# Nanobody designs against a transposase putative helix-turn-helix domain-containing protein

The target is the transposase putative helix-turn-helix domain-containing protein from an Acidobacteriota bacterium, possibly one domain of it.

Target sequence: MSKIRRTYKYRLWPNRKQREVLFSTLEVCRQLYNDALKERREAWKLCRTCVSFSMQSAQLPACKAADPALGKVYSQVLQDVLHRVDKTYQAFFRRGR

Starting nanobody: QVQLQESGGGLVQAGGSLRLSCAASGTTFRRLYTGWYRQAPGKEREFVATIFFFGITFYADSVKGRFTISRDNAKNTVYLQMNSLKPEDTAVYYCAVYGPRFGGELDFQKYWGQGTQVTVSS

Predicted complex (target, then binder):
């Protein structure tokens, strides 16, 4: 059992190309999260308008077409990012009720 | 370095129309969002319209239904179509954009144009 553990370690390490794809995907998701959150905050601040998950999600196809980095990420992953923004934003404004 | 150039201002009679343009240059911004602001003499700069990264648009109540903001990402240009202009719309109109800094930092930086004068005569 112990004499084969070295082989299992190599199988767990992503190669350089896999690491680059992972980091770029995480960065795309982070930027999308921040942009979506900023949009909600600014829409309320400037116009007293609540931007919803549905409003932001409906624009994803156009955003992906305009930004190749977004286009490389599956739509379900990007939608999950927008769901997390929605959950965070709703929880924030429910606090203190 | 981002540079903004507004154009399309001028003198127009009440009820008329103008279209302002704001062209961005200096870097490739695919995640720009842009706002138009205006400042009348002796008044503070006020929000007019914005278009966000997701393409959602918002307008100040005073211009809603009369002004339309739009974007052409291929040209890095944002437009403000101003219809049914009133003397109260007289101001210097400023374009502003938010964009990420080079290097992918979290800080967004706001860039302003030099402004374009719109004068609406009665």
């Amino acid at each position: 059992m112990s004499k084969i553990r070295r082989t299992y370690k190599y199988r767990l390490w992503p190669n350089r190309k896999q690491r680059e794809v992972l980091f770029s995907t995480l960065e795309v998701c982070r930027q999308l999260y921040n942009d979506a959150l900023k949009e909600r905050r600014e829409a309320w601040k400037l116009c007293r308008t609540c931007v919803s998950f549905s409003m932001q999600s409906a624009q994803l196809p156009a955003c992906k077409a305009a930004d190749p980095a977004l286009g490389k990420v599956y739509s379900q992953v990007l939608q999950d990012v927008l769901h997390r923004v929605d959950k965070t934003y709703q929880a924030f404004f429910r606090r203190g009720r | 370095q981002v540079q903004l150039q507004e154009s399309g201002g001028g003198l127009v009679q009440a009820g008329g129309s103008l279209r302002l343009s704001c062209a961005a240059s200096g870097t490739t911004f695919r995640r720009l969002y842009t706002g138009w602001y205006r400042q009348a003499p002796g008044k503070e700069r006020e929000f007019v319209a914005t278009i966000f990264f997701f393409g959602i648009t918002f307008y100040a109540d005073s211009v809603k239904g009369r002004f339309t903001i739009s974007r052409d990402n291929a040209k890095n240009t944002v437009y403000l179509q101003m219809n049914s202009l009133k003397p109260e719309d007289t101001a210097v109109y400023y374009c502003a954009v938010y964009g990420p800094r080079f290097g992918g930092e979290l800080d967004f930086q706001k860039y302003w144009g030099q402004g374009t004068q719109v004068t609406v005569s009665s």

Residues are numbered sequentially along each chain as shown. The structures and the changes in binding described here were all computed, the latter from how well a structure prediction model rated each variant's interface, and nothing was measured.

## CDR2 and the target's Glu39–Met55 stretch

Round 1 made the edit Phe52Lys/Phe58Thr in the binder's CDR2. It ranked worse than the starting design, which stayed the baseline. In that design, the binder's Phe52 lay against the target's Glu39 and Glu42, while Phe58 covered Ala43, Cys47 and Thr49. The model gave no dependable view of the new contacts. A plausible reason is that two greasy aromatic rings were exchanged for polar side chains, though the pair can't be separated.

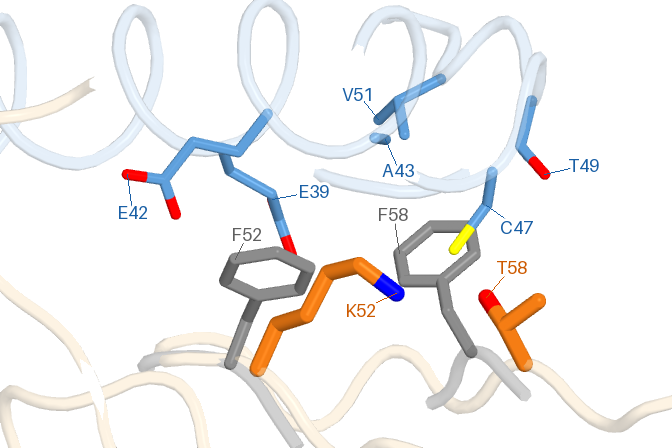
Close-up of Phe52Lys and Phe58Thr, with the old side chains in gray, the new ones in orange and the target's Glu39, Glu42, Ala43, Cys47, Thr49 and Val51 in blue. Here and below, any dashes link polar atoms that lie close in one sampled model; a bond that most other predictions lack is treated as absent in the text.

Round 2 tried Ile56Val/Phe58Met, also in CDR2. Predicted binding was about level with the baseline, and the edit was not carried forward. The binder's Ile56 had rested on the target's Met55, and Phe58 again on Ala43, Cys47 and Thr49. The variant's own contacts could not be read with confidence. Both replacements are nonpolar, which may be why little changed.

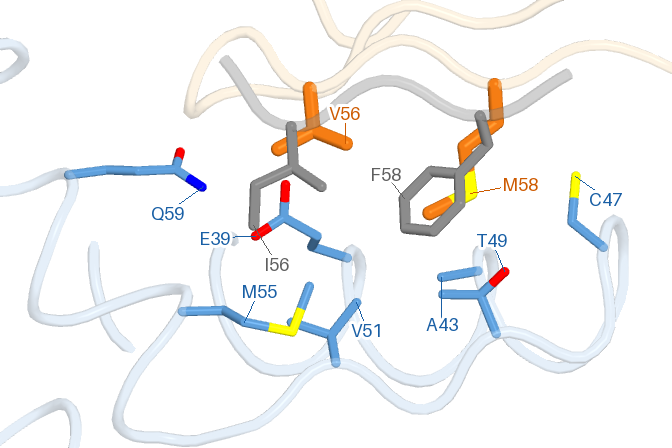
Close-up of Ile56Val and Phe58Met, with the target's Glu39, Ala43, Cys47, Thr49, Val51, Met55 and Gln59.

## CDR1 and its neighbors near Lys38

Round 3 combined Tyr33Pro in CDR1 with Tyr59Asp at the end of CDR2. The result was a predicted loss, so the baseline stood. The binder's Tyr33 had stacked against the target's Lys38, whereas Tyr59 made only slight contact with Cys47. What replaced these contacts is unclear from the model. The loss may reflect proline's rigidity in the loop or the new negative charge at 59, and nothing here tells them apart.

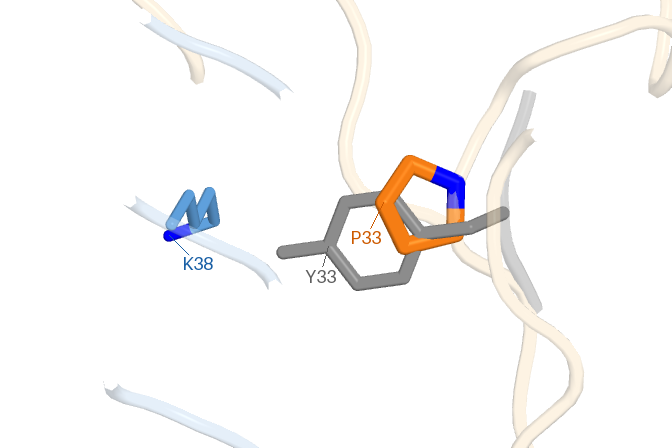
Close-up of Tyr33Pro, laid onto the earlier design's pose, with the target's Lys38.

Round 4 paired Phe54Trp in CDR2 with Tyr98Arg in CDR3. It came out behind in the prediction and was dropped. The binder's Phe54 was the most buried-looking residue of the loop, touching the target's Leu32, Ala36, Glu39, Gln59, Cys63 and Leu82, and Tyr98 sat on Lys38. No trustworthy contacts were available for the variant. Tryptophan may have been too large for a crowded site, and arginine would bring positive charge toward a lysine; either could have contributed.

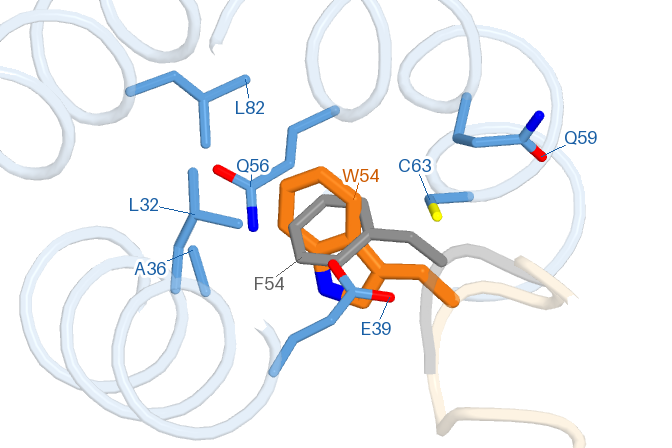
Close-up of Phe54Trp, with the target's Leu32, Ala36, Glu39, Gln56, Gln59, Cys63 and Leu82.

Round 5 made a single edit in CDR1, Arg31Tyr. Predicted binding was weaker, and the baseline was unchanged. The binder's Arg31 had hydrogen-bonded to the target's Gln31 and formed a salt bridge with Asp35. How tyrosine sat was not resolved, but it carries no positive charge to pair with Asp35, which probably explains the loss.

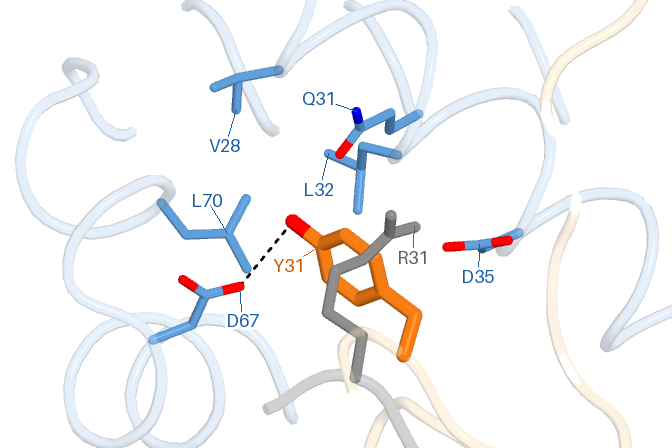
Close-up of Arg31Tyr, with the target's Val28, Gln31, Leu32, Asp35, Asp67 and Leu70.

## The middle of CDR2, around Glu39 and Cys63

Round 6 changed two CDR2 residues at once, Phe54Leu/Ile56Leu. The variant ranked better, and both edits were carried into the new baseline. The binder's Leu54 kept Ala36, Glu39, Gln59 and Cys63, added Gln56, and gave up Leu32 and Leu82. Leu56 reached Glu39, Val51 and Gln59 as well as Met55. Elsewhere, the binder's Arg30 gained a salt bridge with the target's Asp67, while Phe53 lost Leu70. The flexible leucines may simply have fitted this surface better, but the gain belongs to the pair.

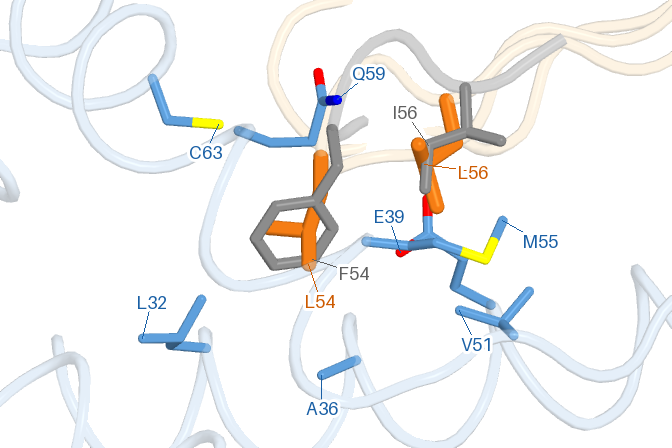
Close-up of Phe54Leu and Ile56Leu, with the target's Leu32, Ala36, Glu39, Val51, Met55, Gln59 and Cys63.

Round 7 returned to position 52 with Phe52Lys alone. This was a large predicted loss, and the edit was rejected. The binder's Phe52 now covered the target's Glu39, Glu42 and Ala43. A lysine beside two glutamates sounds attractive, yet the model settled on no clear contacts for it. The likely lesson is that nonpolar cover counted for more here than opposite charge.

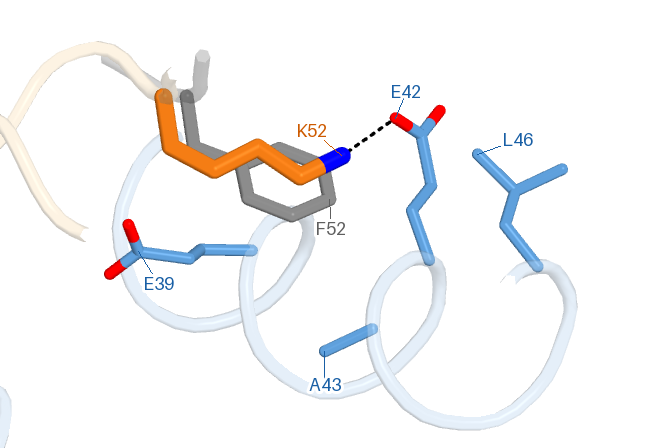
Close-up of Phe52Lys, with the target's Glu39, Glu42, Ala43 and Leu46.

## CDR1 and CDR2 side by side

Round 8 joined Arg31Met in CDR1 to Leu54Lys in CDR2. It ranked far worse, leaving the baseline in place. The edit removed the binder arginine that hydrogen-bonded to the target's Gln31, and put a charge where Leu54 had touched Ala36, Glu39, Gln56, Gln59 and Cys63. The variant's contacts were too uncertain to describe. Losing a polar partner at one site and greasy contact at the other would both be expected to hurt.

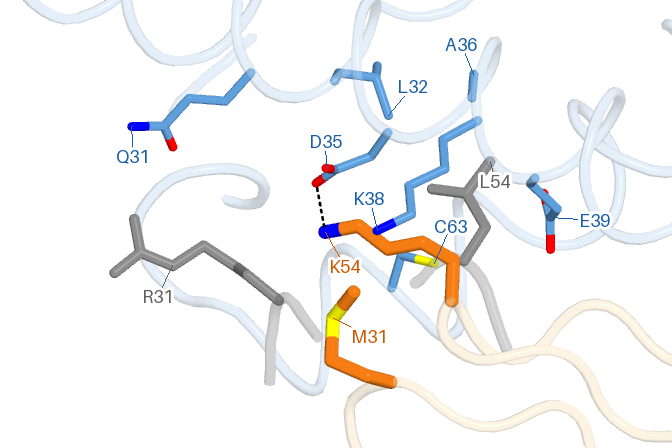
Close-up of Arg31Met and Leu54Lys, with the target's Gln31, Leu32, Asp35, Ala36, Lys38, Glu39 and Cys63.

Round 9 tested Arg31Gln/Leu56Thr. Against the baseline it fell behind in the prediction, and neither edit was kept. The binder's Arg31 again lost its charge, and Leu56, which had spanned the target's Glu39, Val51, Met55 and Gln59, became a shorter, more polar threonine. That reduced nonpolar reach is one possible cause, the missing charge another; the predicted contacts were too vague to choose.

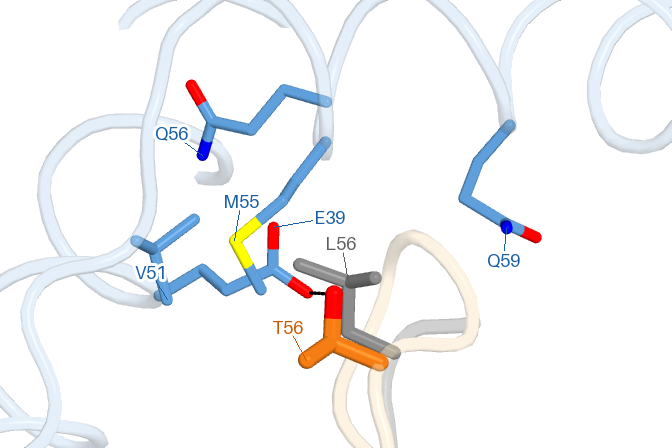
Close-up of Leu56Thr, with the target's Glu39, Val51, Met55, Gln56 and Gln59.

Round 10 was Leu54Val/Phe58Arg, both in CDR2. Predicted binding was weaker, so the baseline held. Valine is a smaller side chain for the binder's contacts with the target's Ala36, Glu39, Gln56, Gln59 and Cys63. Arginine replaced the ring that had lain on Ala43, Cys47 and Thr49. The model offered no firm contacts for either newcomer, but a charge in that mostly uncharged spot is a reasonable suspect.

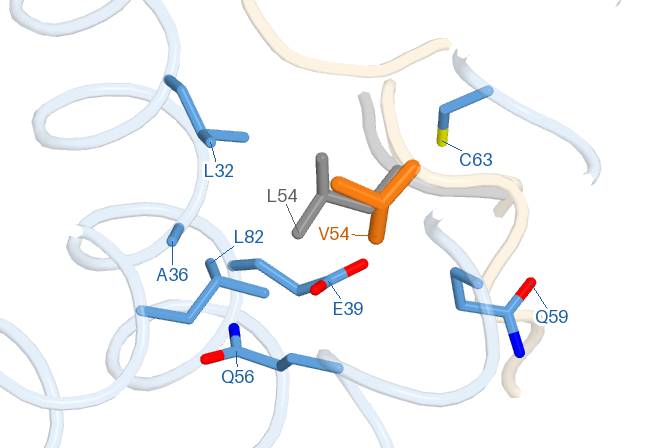
Close-up of Leu54Val, laid onto the earlier design's pose, with the target's Leu32, Ala36, Glu39, Gln56, Gln59, Cys63 and Leu82.

## CDR2 and CDR3 around Lys38 and Glu42

Round 11 brought together Phe52Arg in CDR2 and Tyr98Asn in CDR3. The prediction put it far behind the baseline, which was retained. The binder's Phe52 had covered the target's Glu39, Glu42 and Ala43, and Tyr98 had both touched and hydrogen-bonded to Glu42 while resting on Lys38. The new contacts remained undefined. As with lysine at 52, a positive charge near the glutamates apparently did not make up for the lost nonpolar surface, though Tyr98Asn may share the blame.

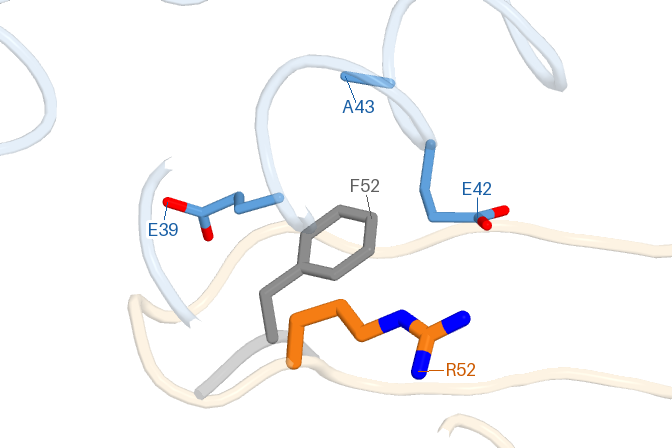
Close-up of Phe52Arg, with the target's Glu39, Glu42 and Ala43.

Round 12 made Phe52Tyr/Leu56Ile. The outcome was a large predicted loss, and the baseline stayed as it was. The changes look mild: a hydroxyl added to the ring over the target's Glu39, Glu42 and Ala43, and a branched isomer of the leucine facing Glu39, Val51, Met55 and Gln59. With no usable contacts for the variant, the size of the drop is unexplained.

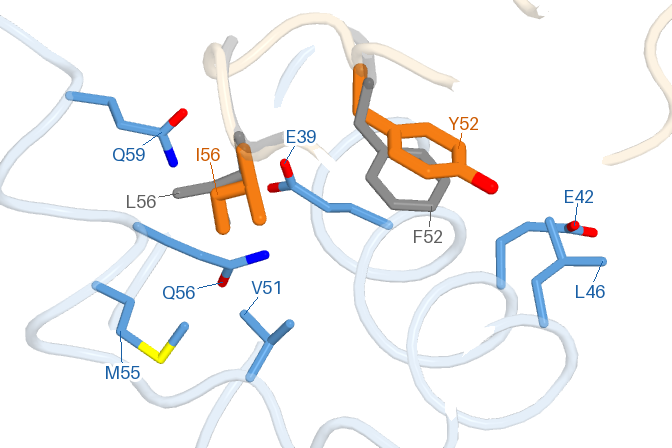
Close-up of Phe52Tyr and Leu56Ile, with the target's Glu39, Glu42, Leu46, Val51, Met55, Gln56 and Gln59.

Round 13 combined Phe52Leu in CDR2 with Phe108Glu in CDR3. It came out ahead in the prediction, and both edits joined the baseline. The binder's Leu52 kept all three of the old contacts, with the target's Glu39, Glu42 and Ala43. Glu108 exchanged the phenylalanine's packing on Lys38 for a salt bridge with it. That opposite charge offers a natural reason for the gain, but Leu52 was not tested separately.

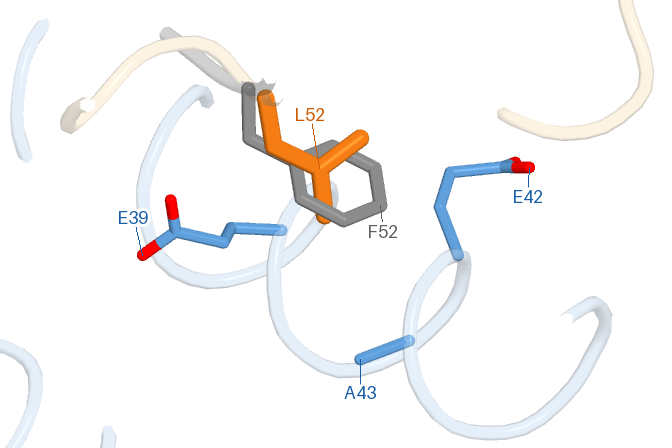
Close-up of Phe52Leu, with the target's Glu39, Glu42 and Ala43.

## CDR1 beside Lys38 again

Round 14 was the single edit Tyr33Ala. It ranked better and became part of the baseline. The binder's Tyr33 had rested on the target's Lys38; Ala33 had no lasting contact of its own. Around it, the binder's Arg31 picked up Leu70, Phe53 picked up Glu39, and the backbone of Gly55 hydrogen-bonded to Glu39, although Arg30 lost its salt bridge with Asp67. Removing the bulky ring may have let its neighbors settle more favorably.

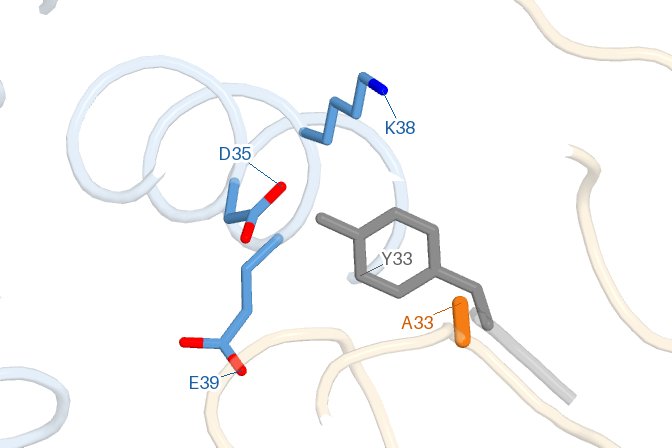
Close-up of Tyr33Ala, with the target's Asp35, Lys38 and Glu39.

## The edges and turn of CDR2

Round 15 put Thr50Ile in CDR2 together with Gly103Asp in CDR3. Predicted binding weakened, and the edits were discarded. The binder's Thr50 had packed against the target's Leu46, which isoleucine only grazed; Gly103 had scarcely met the target's Arg30, and Asp103 made no stable contact. Losses also appeared farther away: the binder's Arg30 let go of Ala66's backbone, Leu52 of Glu42, and Phe58 of Val51. The extra bulk at 50 may have disturbed the fit, but the two edits were not separated.

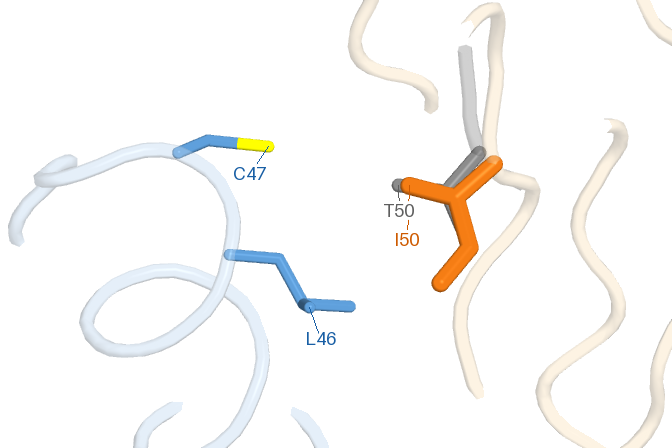
Close-up of Thr50Ile, with the target's Leu46 and Cys47.

Round 16 tried Leu54Pro in CDR2 with Leu106Phe in CDR3. This variant ranked far worse, and the baseline survived. The binder's Leu54 had touched the target's Leu32, Ala36, Glu39, Gln56 and Cys63 and hydrogen-bonded to Glu39 through its backbone; Pro54 kept only Cys63. Phe106 moved from Lys38 to Glu42, and the whole pose shifted. New contacts included a salt bridge from the binder's Glu108 to Lys45, but Arg31 lost its salt bridge with Asp67, and Arg30 lost its contacts with Ala66 and Asp67. Proline's rigidity is a likely contributor.

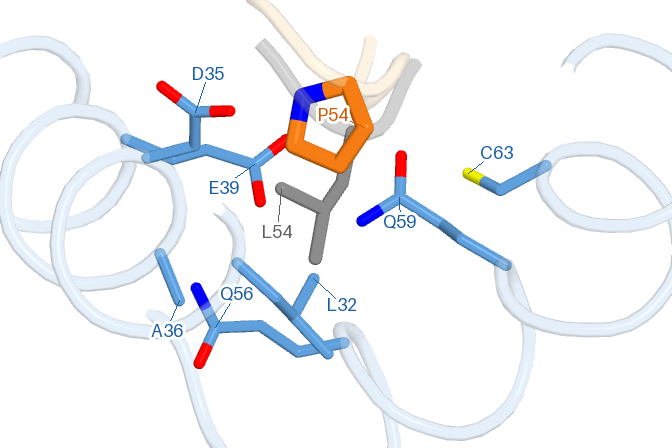
Close-up of Leu54Pro, with the target's Leu32, Asp35, Ala36, Glu39, Gln56, Gln59 and Cys63.

Round 17 made Gly55Lys in the CDR2 turn and Arg101Lys in CDR3. A large predicted loss followed, so neither was adopted. The binder's Gly55 gave up its backbone hydrogen bond to the target's Glu39, and the new lysine lay on Ala62 and Cys63 instead. Arg101 had made only marginal contact with Gln31 and Asp35, and Lys101 made none that lasted. The binder's Arg30 regained a salt bridge with Asp67 but lost its bond to Ala66's backbone, and Phe47 lost Leu46. A long, charged side chain probably suited this tight spot poorly.

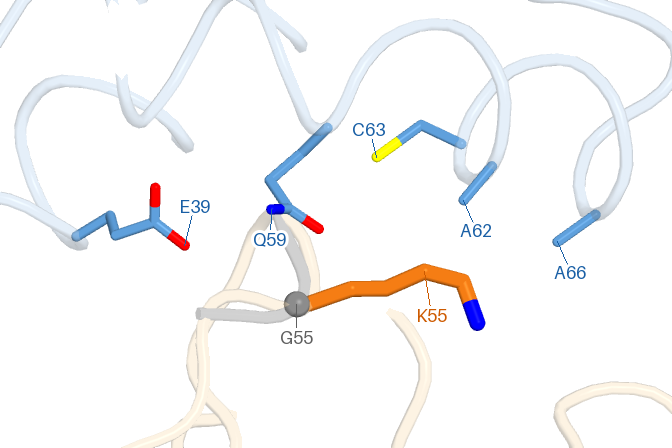
Close-up of Gly55Lys, with the target's Glu39, Gln59, Ala62, Cys63 and Ala66.

## Arg31 and the target's acidic pair

Round 18 made one edit in CDR1, Arg31Thr. It ranked worse than the baseline and was not kept. The binder's Arg31 had bridged to both Asp35 and Asp67 of the target and packed on Leu70, whereas Thr31 just brushed Asp35. The binder's Arg30 also lost Ala66's backbone, and Glu108 switched its salt bridge from Lys38 to Lys45. Threonine is short and uncharged, so it could not replace the arginine's ionic contacts.

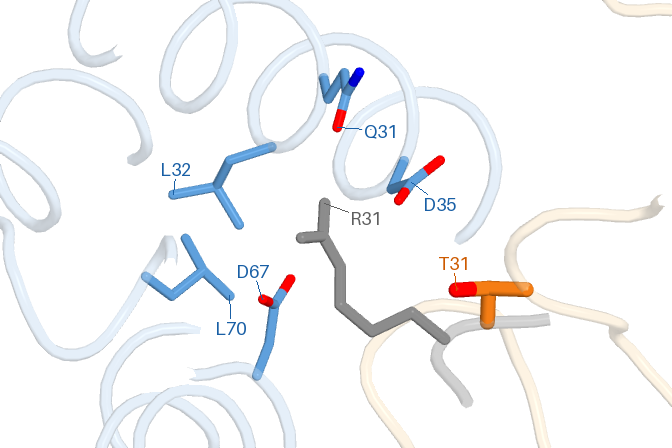
Close-up of Arg31Thr, with the target's Gln31, Leu32, Asp35, Asp67 and Leu70.

## The resulting design

The best design was the one reached in round 14, carrying Tyr33Ala, Phe52Leu, Phe54Leu, Ile56Leu and Phe108Glu. It ranked far better than the start, with moderate confidence in its predicted interface.

Final nanobody: QVQLQESGGGLVQAGGSLRLSCAASGTTFRRLATGWYRQAPGKEREFVATILFLGLTFYADSVKGRFTISRDNAKNTVYLQMNSLKPEDTAVYYCAVYGPRFGGELDEQKYWGQGTQVTVSS

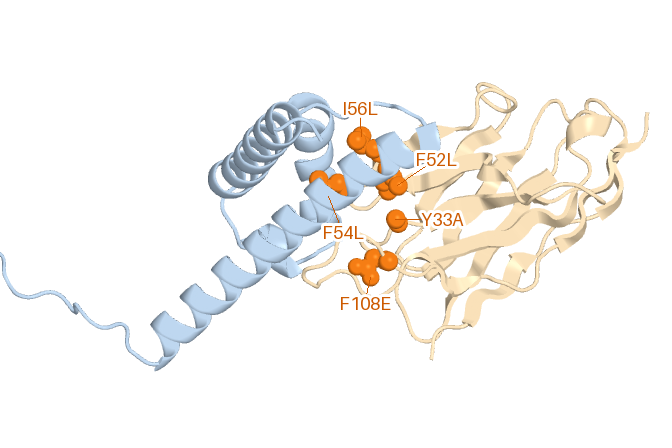
The whole final complex, with the target in pale blue, the binder in pale orange and the side chains that differ from the start as orange spheres.

## What this target wants from a binder

The predictions favor a nonpolar CDR2 lying along the target's helices. Position 52 should be nonpolar: leucine was accepted alongside Phe108Glu, while lysine alone failed badly, despite the nearby Glu39 and Glu42. Leucine also looks best at 54 and 56, where it covers Ala36, Glu39 and Cys63, and Val51 and Met55, respectively. The evidence there comes from paired edits, so the share of each position is uncertain. At 58, phenylalanine served well over Ala43 and Cys47; methionine held level in a pair, while pairs with threonine or arginine fell behind.

Arginine at 31 has the firmest support among the charged positions, because both single replacements lost ground. It answers the target's Asp35 and Asp67. Glutamate at 108 suits Lys38, with the caution that it arrived together with Leu52. At 33, small alanine was preferred to tyrosine.

The predictions advise against positive charge at 52, and probably at 54 and 58 as well. They also count against proline at 54 and a long side chain in place of Gly55, though in both cases a second edit may have added to the loss.